# Side-chain replacements in an antibody Fv modelled against a *Glomus cerebriforme* protein

The starting design is an antibody Fv that sits against its target mainly through the light chain, with a few heavy-chain contacts. The target is a putative restriction endonuclease domain-containing protein from *Glomus cerebriforme*, possibly just one domain of it. All structures and binding outcomes here are computational predictions, not measurements.

Target: MPPLQPGEPDYPRVAPNFVVEIRSDSDSASRVHDKMLDWMIGGVDEAISIDPFTNIVKVYTRDLATNTVTCHEHHNCTRTTRIASQVLPGFVLSLYDILEV

Starting design: VH: DVQLQESGPSLVKPSQTLSLTCSVTGDSNGRLALSWIRKFPGNRLEYMGYVDYDDDTYYNPSLKSRISITRDTSKNQYYLDLNSVTTEDTATYYCANHNEFYWGQGTLVTVSA VL: DIVLTQSPATLSVTPGNSVSLSCRASQSVGYNLHWYQQKSHESPRLLIKYALILESGIPSRFRGRGRGTRFRLSINSVETEDFGMYFCQQSEDDNPTFGGGTKLEIK

Predicted structure:
């Protein structure tokens, strides 16, 4: 289930904390990366950043044994690349409408 | 994955131009930004500059009058030219992926008469 | 330029003991600080990227901490292969810079 949205009642909702960020032309890569790490430190279970300018997709998860953030990088991504979620069973992120290549 | 390999002369005489090539494999979409970095004999590292995929460059101000970084997209090669070298330019030269922190193996260039 | 100051310049340690290396930036770099190890006659080896993230293949005794201007690299139970030079590098702006290094040597 997604995070609580603005204006919604503050009552319990159960969902994996899962975030996808697409870098816009107004953000530097370093700014997006800072946001992803702030999300992970804030308790998100999986964060995925998509950079359509470099065609790199980064998947951030937490290693529970070391209590550290890990990051797996997908380089040379194309419109046909598909990224499986590690926290949403069966969900596969398609890049078709996001990447130009 | 992207792989980087430096090549060029290991010995250059003072006042000459040092010219190095970085050969790149695995960059199928052509979006690589490539940096040159050198390590001096005292283990000090110096970032020299980069060229990005649309040929914008940045040069370290300390080198700006002497340095040129270019590329040939048809060959997947990147070039460093450093003019008017002195013995203080003796270093191990590396090419590196500017954004992703992957370095080539490096090549030692000695500047000596 | 963003100046990175590493301390101490040299750190002597008996294998099995733990150490902490410091890198301080002259202005905030967020999490955009990276740690490298360089042994004699080798290329720099990325240990920690983005202040916190252990690079694949690096032993878990290495750990990065920090955000902004103050960063640390910890090595729990130093092993003999850990001796060498350690550098921090920032990537916050278009002019990446390196710290002066910390030499980790046997006591």
């Amino acid at each position: 289930m997604p995070p609580l949205q603005p204006g919604e009642p503050d009552y319990p909702r159960v969902a994996p904390n899962f975030v996808v960020e697409i870098r816009s032309d107004s953000d530097s890569a370093s700014r997006v990366h800072d946001k992803m790490l702030d999300w992970m430190i804030g308790g998100v279970d999986e964060a995925i950043s998509i950079d359509p300018f470099t065609n790199i997709v980064k998947v951030y998860t937490r290693d529970l044994a070391t209590n550290t953030v890990t990051c797996h990088e997908h380089h040379n991504c194309t419109r046909t690349t598909r990224i499986a979620s590690q926290v949403l069973p069966g969900f596969v992120l398609s890049l078709y409408d996001i990447l130009e290549v | 994955d992207v792989q980087l390999q430096e090549s060029g002369p290991s010995l250059v005489k003072p006042s000459q131009t040092l010219s190095l090539t970085c050969s790149v494999t695995g960059d199928s979409n052509g979006r690589l930004a490539l940096s040159w970095i050198r390590k001096f004999p005292g283990n000090r590292l110096e970032y020299m500059g980069y060229v990005d995929y649309d040929d914008d460059t940045y040069y370290n101000p300390s080198l700006k009058s002497r340095i040129s970084i270019t590329r040939d997209t048809s060959k997947n090669q990147y070039y460093l030219d450093l003019n008017s070298v002195t013995t203080e330019d003796t270093a191990t030269y590396y090419c590196a992926n500017h954004n992703e922190f992957y370095w080539g193996q490096g090549t030692l260039v000695t500047v000596s008469a | 330029d963003i100046v990175l100051t590493q301390s101490p310049a040299t750190l002597s340690v008996t294998p099995g003991n733990s150490v902490s290396l410091s890198c301080r930036a002259s202005q905030s770099v967020g999490y955009n600080l990276h740690w490298y190890q360089q042994k004699s006659h080798e290329s720099p080896r990325l240990l920690i990227k983005y202040a916190l993230i252990l690079e694949s293949g690096i032993p878990s005794r290495f750990r990065g901490r920090g955000r902004g201007t103050r960063f640390r690299l910890s090595i729990n139970s130093v092993e003999t292969e850990d001796f060498g030079m350690y550098f921090c590098q920032q990537s916050e702006d278009d002019n990446p810079t390196f710290g002066g290094g910390t030499k980790l040597e046997i006591k």

Numbering runs sequentially along each chain, and antibody residues are marked heavy or light. CDR-L1 and CDR-L2 meet a target helix carrying H33, D34, L37, D38 and I41, and CDR-L2 also reaches the target strand at V69 to C71. In the framework, light K49 and light R67 form salt bridges with target E73 and D38, respectively. Each step modifies the reference, the best design up to that point.

## 1. Light E92N

Light E92, in CDR-L3, lies near the like charge of target D34. Predicted binding with E92N holds, and the starting design remains the reference. The asparagine only grazes target S30. Removing the charge brings no clear benefit, which suggests that any repulsion here costs little.

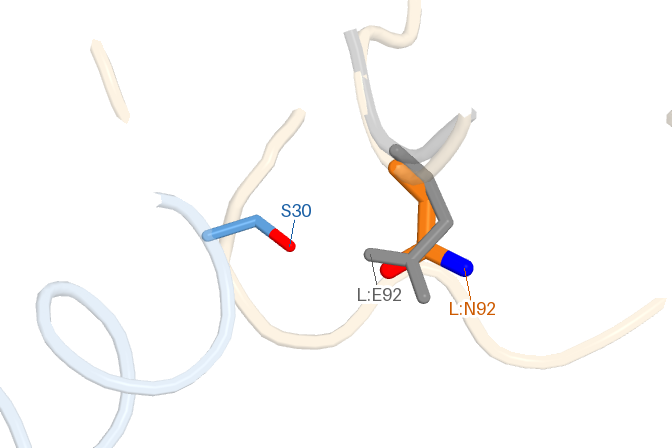
Light E92N beside target S30, with the old side chain in gray, the new one in orange and the target in blue. Only one of the repeated predictions is pictured each time, with dashes for its possible hydrogen bonds; some don't hold up in repeat predictions, and the text doesn't count them.

## 2. Heavy R31W + E100Y

Heavy R31, in CDR-H1, hydrogen-bonds to the backbone of target F53. Heavy E100, in CDR-H3, rests against target I56 and H75, close to the negative E73. One would expect this variant to bind more weakly than the reference, and it is dropped. It has no reliable modelled placement. A lost hydrogen bond or the added aromatic bulk could be responsible, but the two replacements cannot be separated.

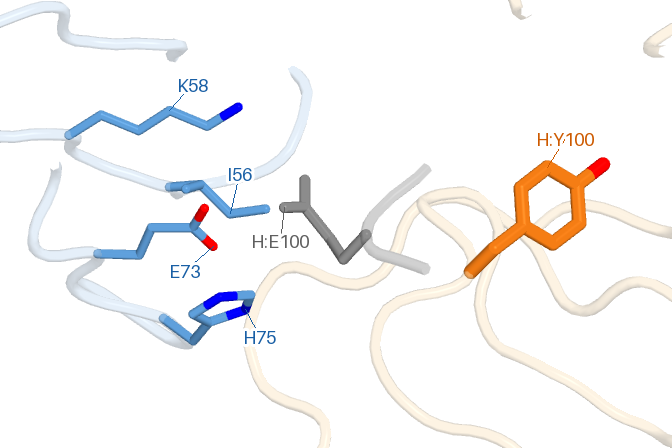
Heavy E100Y laid onto the earlier pose, with target I56, K58, E73 and H75.

## 3. Light Y31F + L52I

Light Y31, in CDR-L1, lies against target D34 and L37, hydrogen-bonds to D38 and makes a backbone hydrogen bond to D34. Light L52, in CDR-L2, touches target I41. The predicted interaction is far stronger, and the pair becomes the reference.

Light F31 now covers target D34, L37, D38 and I41, while light I52 meets L37. The Fv shifts: light L54 gains contact with target T68 and a backbone-to-backbone hydrogen bond with V69, and light R63 settles against target N67. Heavy R31 and light N32 lose their hydrogen bonds, and heavy E100 leaves target H75. A closer fit to helix and strand plausibly outweighs these losses, although this step cannot credit either replacement alone.

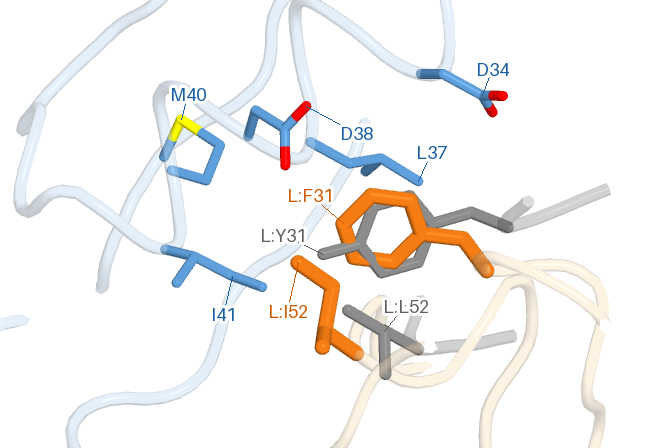
Light Y31F + L52I with target D34, L37, D38, M40 and I41.

## 4. Light I53L

Light I53, in CDR-L2, sits between helix and strands, touching target L37, Y60, T70 and C71. I53L is predicted to leave the Fv better able to bind, and it is carried forward. Leucine keeps these contacts and adds target V69. Its branch lies farther from the backbone, which may suit the site in this particular design.

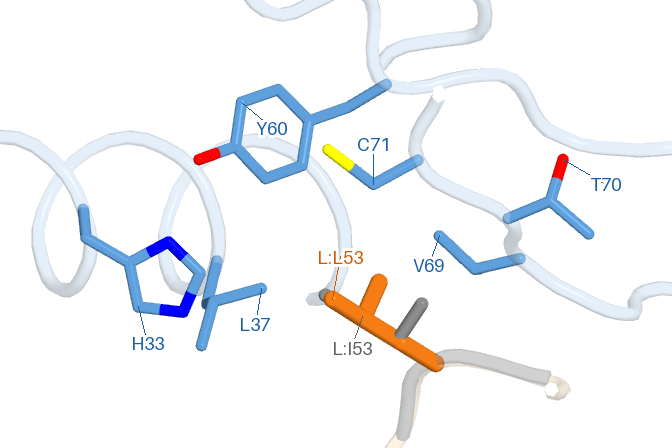
Light I53L with target H33, L37, Y60, V69, T70 and C71.

## 5. Light F31D

Light F31 spans target D34, L37, D38 and I41. Computed binding by F31D trails the reference by a wide margin, so phenylalanine stays. The variant finds no dependable pose. Aspartate would uncover the nonpolar patch and put a negative charge beside two target aspartates, both likely penalties.

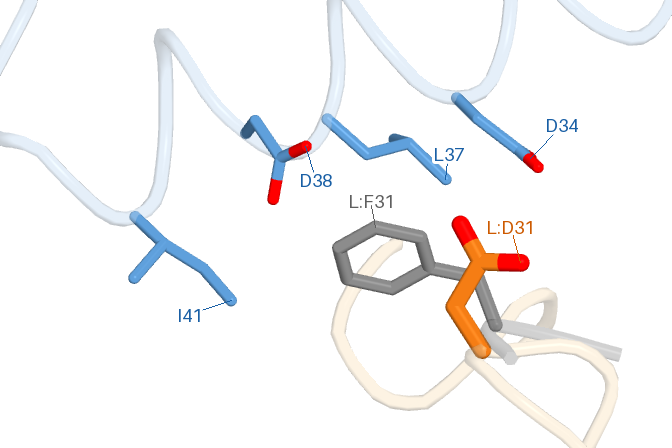
Light F31D laid onto the earlier pose, with target D34, L37, D38 and I41.

## 6. Light Y50D

Light Y50, in CDR-L2, rests against target H33. Predicted binding with Y50D improves, and this variant becomes the reference. The aspartate hydrogen-bonds to target H33, while light L53 loses contact with target Y60. A short acceptor appears to suit the histidine better than a bulky ring does.

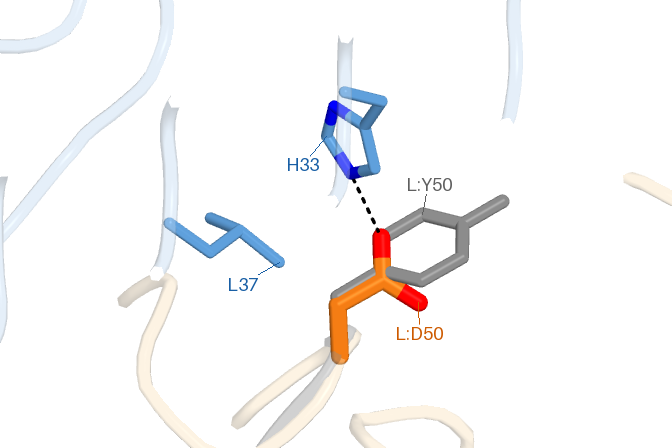
Light Y50D with target H33 and L37.

## 7. Light L53F

Light L53 contacts target L37, V69, T70 and C71. One would expect L53F to bind far more weakly, and it is set aside. Its position on the target is uncertain. The rigid ring is probably too large for the space between helix and strand.

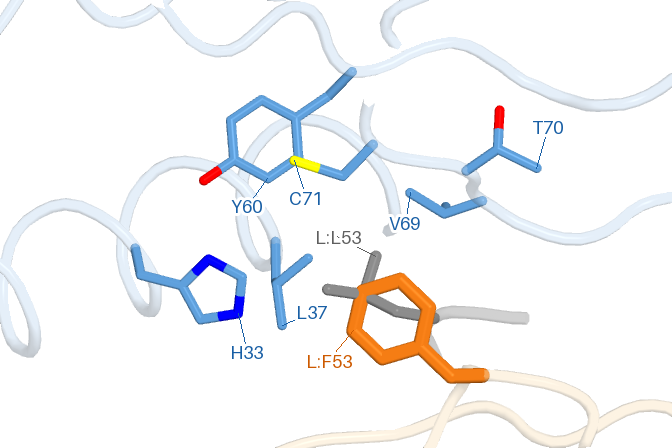
Light L53F with target H33, L37, Y60, V69, T70 and C71.

## 8. Light L53I

This replacement returns light L53, which touches target L37 and V69 to C71, to its original residue. The predicted interaction is about equal to that of the reference, which keeps leucine. Isoleucine retains target L37, T70 and C71 but misses V69. The leucine advantage of step 4 does not recur with light D50 present, so it may depend on the surroundings.

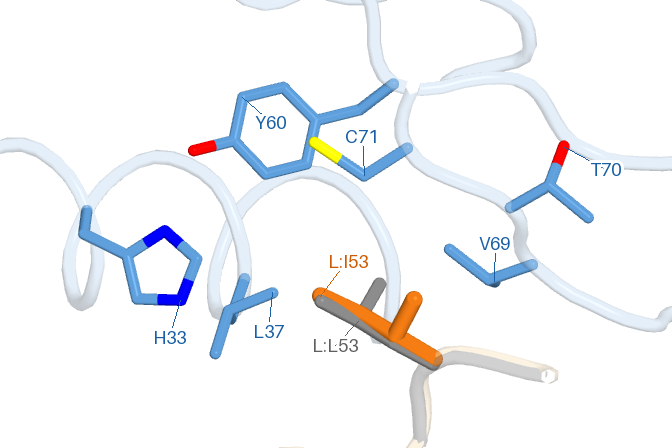
Light L53I with target H33, L37, Y60, V69, T70 and C71.

## 9. Light I52N

Light I52 lies against target L37 and I41 in the current reference. I52N is predicted to leave the Fv much less able to bind, and it is discarded. No trustworthy pose emerges. An amide facing two aliphatic side chains would probably give up water without finding a hydrogen-bond partner.

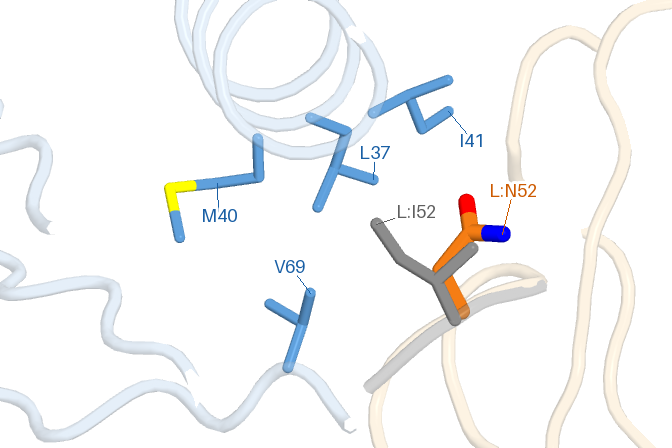
Light I52N with target L37, M40, I41 and V69.

## 10. Light F31I

The ring of light F31 covers target D34, L37, D38 and I41. Modelled binding by F31I falls short of the reference, which stands. Isoleucine reaches only target D34 and L37. New contacts of light D50, I52 and L54, with target L37, V69 and T70 respectively, do not compensate. Branching next to the backbone may keep the side chain from extending along the helix to I41.

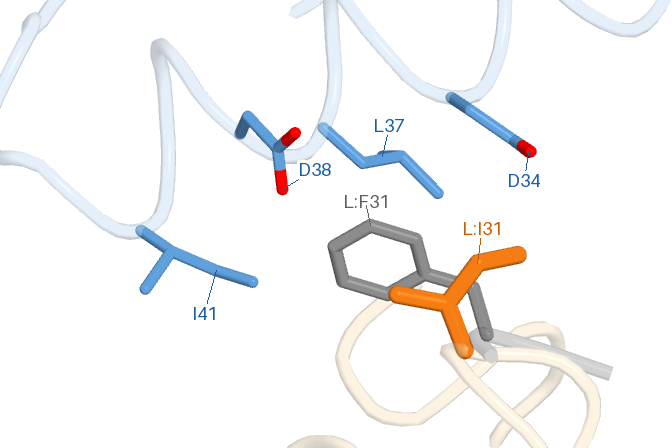
Light F31I with target D34, L37, D38 and I41.

## 11. Light L53V

Light L53 bridges target L37 and the strand at V69 to C71. Predicted binding with L53V holds, and the reference is unchanged. Valine touches only target T70 and C71, while light L54 gains T70. A somewhat smaller aliphatic residue seems sufficient, perhaps because its neighbour shares the packing.

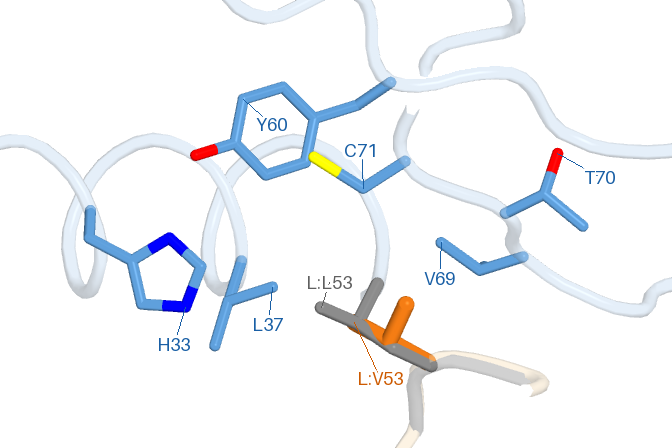
Light L53V with target H33, L37, Y60, V69, T70 and C71.

## 12. Light L53A + L54R

Light L53 meets target L37 and V69 to C71, and light L54 lies on target T68 and pairs its backbone with V69. One would expect the double variant to bind far more weakly, and neither replacement is kept. It cannot be placed reliably. Alanine may leave a gap, and arginine may disturb the strand pairing, but their separate effects are unknown.

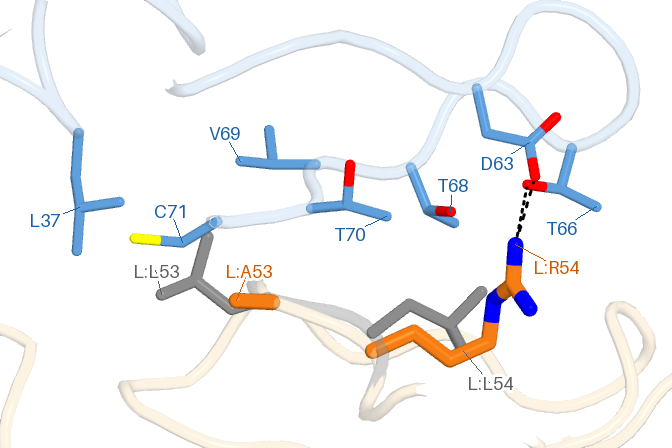
Light L53A + L54R with target L37, D63, T66 and T68 to C71.

## 13. Light F31Y

This replacement restores the hydroxyl to light F31, whose ring touches target D34, L37, D38 and I41. The predicted interaction is about as strong as before, and phenylalanine is retained. Tyrosine keeps the same packing and adds a hydrogen bond to target D38, apparently without net benefit. This points to light L52I as the likelier source of the gain in step 3, although the design has changed since then.

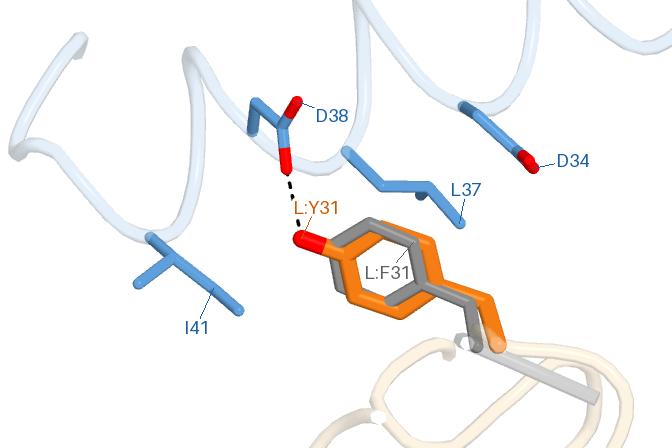
Light F31Y with target D34, L37, D38 and I41.

## 14. Light F31L

Light F31 touches both the acidic target residues D34 and D38 and the nonpolar L37 and I41. F31L is predicted to leave the Fv just as able to bind, and the reference stays. Leucine contacts only the nonpolar pair, while light D50 gains target L37 and light I52 gains target V69. Phenylalanine, tyrosine and leucine all reach I41 whereas isoleucine does not, suggesting that reach matters more than aromaticity.

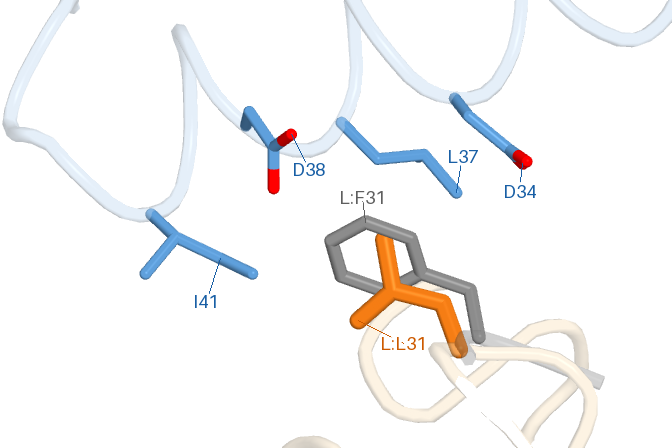
Light F31L with target D34, L37, D38 and I41.

## 15. Light L53Q

Light L53 makes nonpolar contact with target L37, V69, T70 and C71. Computed binding by L53Q trails the reference, so leucine remains. Glutamine hydrogen-bonds to target H33 and keeps L37 and C71, and light I52 picks up target V69. The new bond probably fails to repay the cost of placing an amide in this largely nonpolar site.

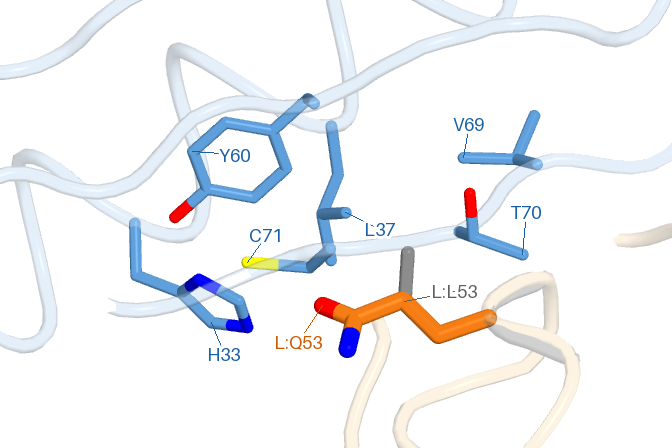
Light L53Q with target H33, L37, Y60, V69, T70 and C71.

## 16. Light L54F

Light L54 rests on target T68 and shares a backbone hydrogen bond with V69. Predicted binding with L54F worsens, and the replacement is not adopted. Both contacts persist, and the hydrogen bond from light R63 moves from the backbone of target N67 to that of T66. These small differences do not explain the decline.

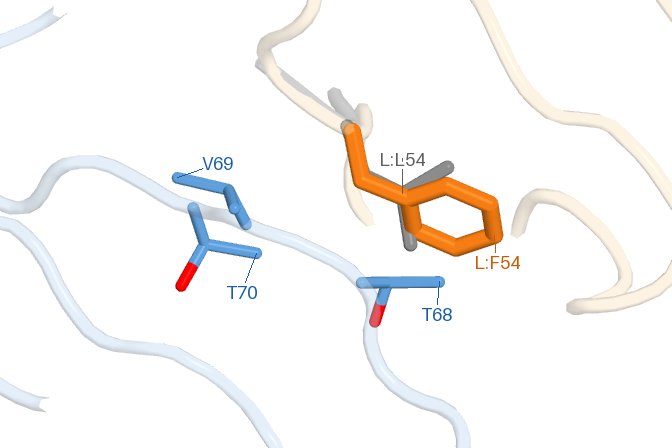
Light L54F with target T68, V69 and T70.

## The final design and what the target favors

The best design is that of step 6, carrying light Y31F + Y50D + L52I + I53L. It is predicted to bind far better than the start, through a confidently modelled interface formed by the light chain.

Final design: VH: DVQLQESGPSLVKPSQTLSLTCSVTGDSNGRLALSWIRKFPGNRLEYMGYVDYDDDTYYNPSLKSRISITRDTSKNQYYLDLNSVTTEDTATYYCANHNEFYWGQGTLVTVSA VL: DIVLTQSPATLSVTPGNSVSLSCRASQSVGFNLHWYQQKSHESPRLLIKDAILLESGIPSRFRGRGRGTRFRLSINSVETEDFGMYFCQQSEDDNPTFGGGTKLEIK

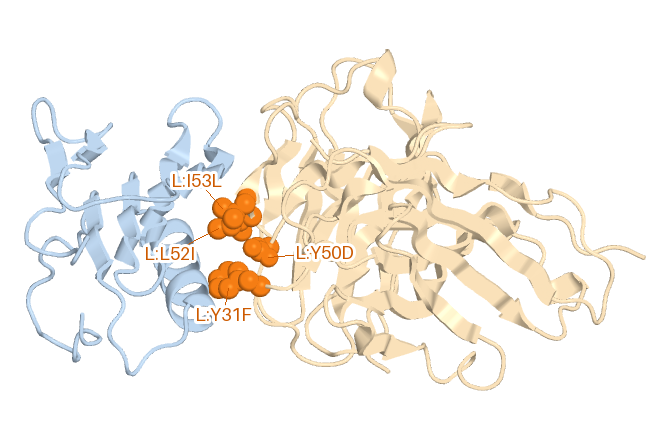
The final complex, with the target in pale blue, the Fv in pale orange and the side chains that differ from the start as orange spheres.

The predictions favor nonpolar coverage of target L37 and I41, together with close contact along the strand from T68 to C71. Light 31 is best filled by a side chain that reaches target I41, such as phenylalanine, tyrosine or leucine. Light 52 favors isoleucine over asparagine, and light 53 a medium aliphatic residue: leucine, isoleucine or valine. Light 54, whose backbone pairs with target V69, does better as leucine than as phenylalanine.

Among polar contacts, the predictions favor aspartate at light 50, facing target H33. The salt bridge from light R67 to target D38 and the hydrogen bond from light R63 to the backbone of target N67 also feature, though neither residue is varied.

The models disfavor aspartate or isoleucine at light 31, an amide at light 52 or 53, and phenylalanine at light 53 or 54. They also disfavor the pairs light L53A + L54R and heavy R31W + E100Y.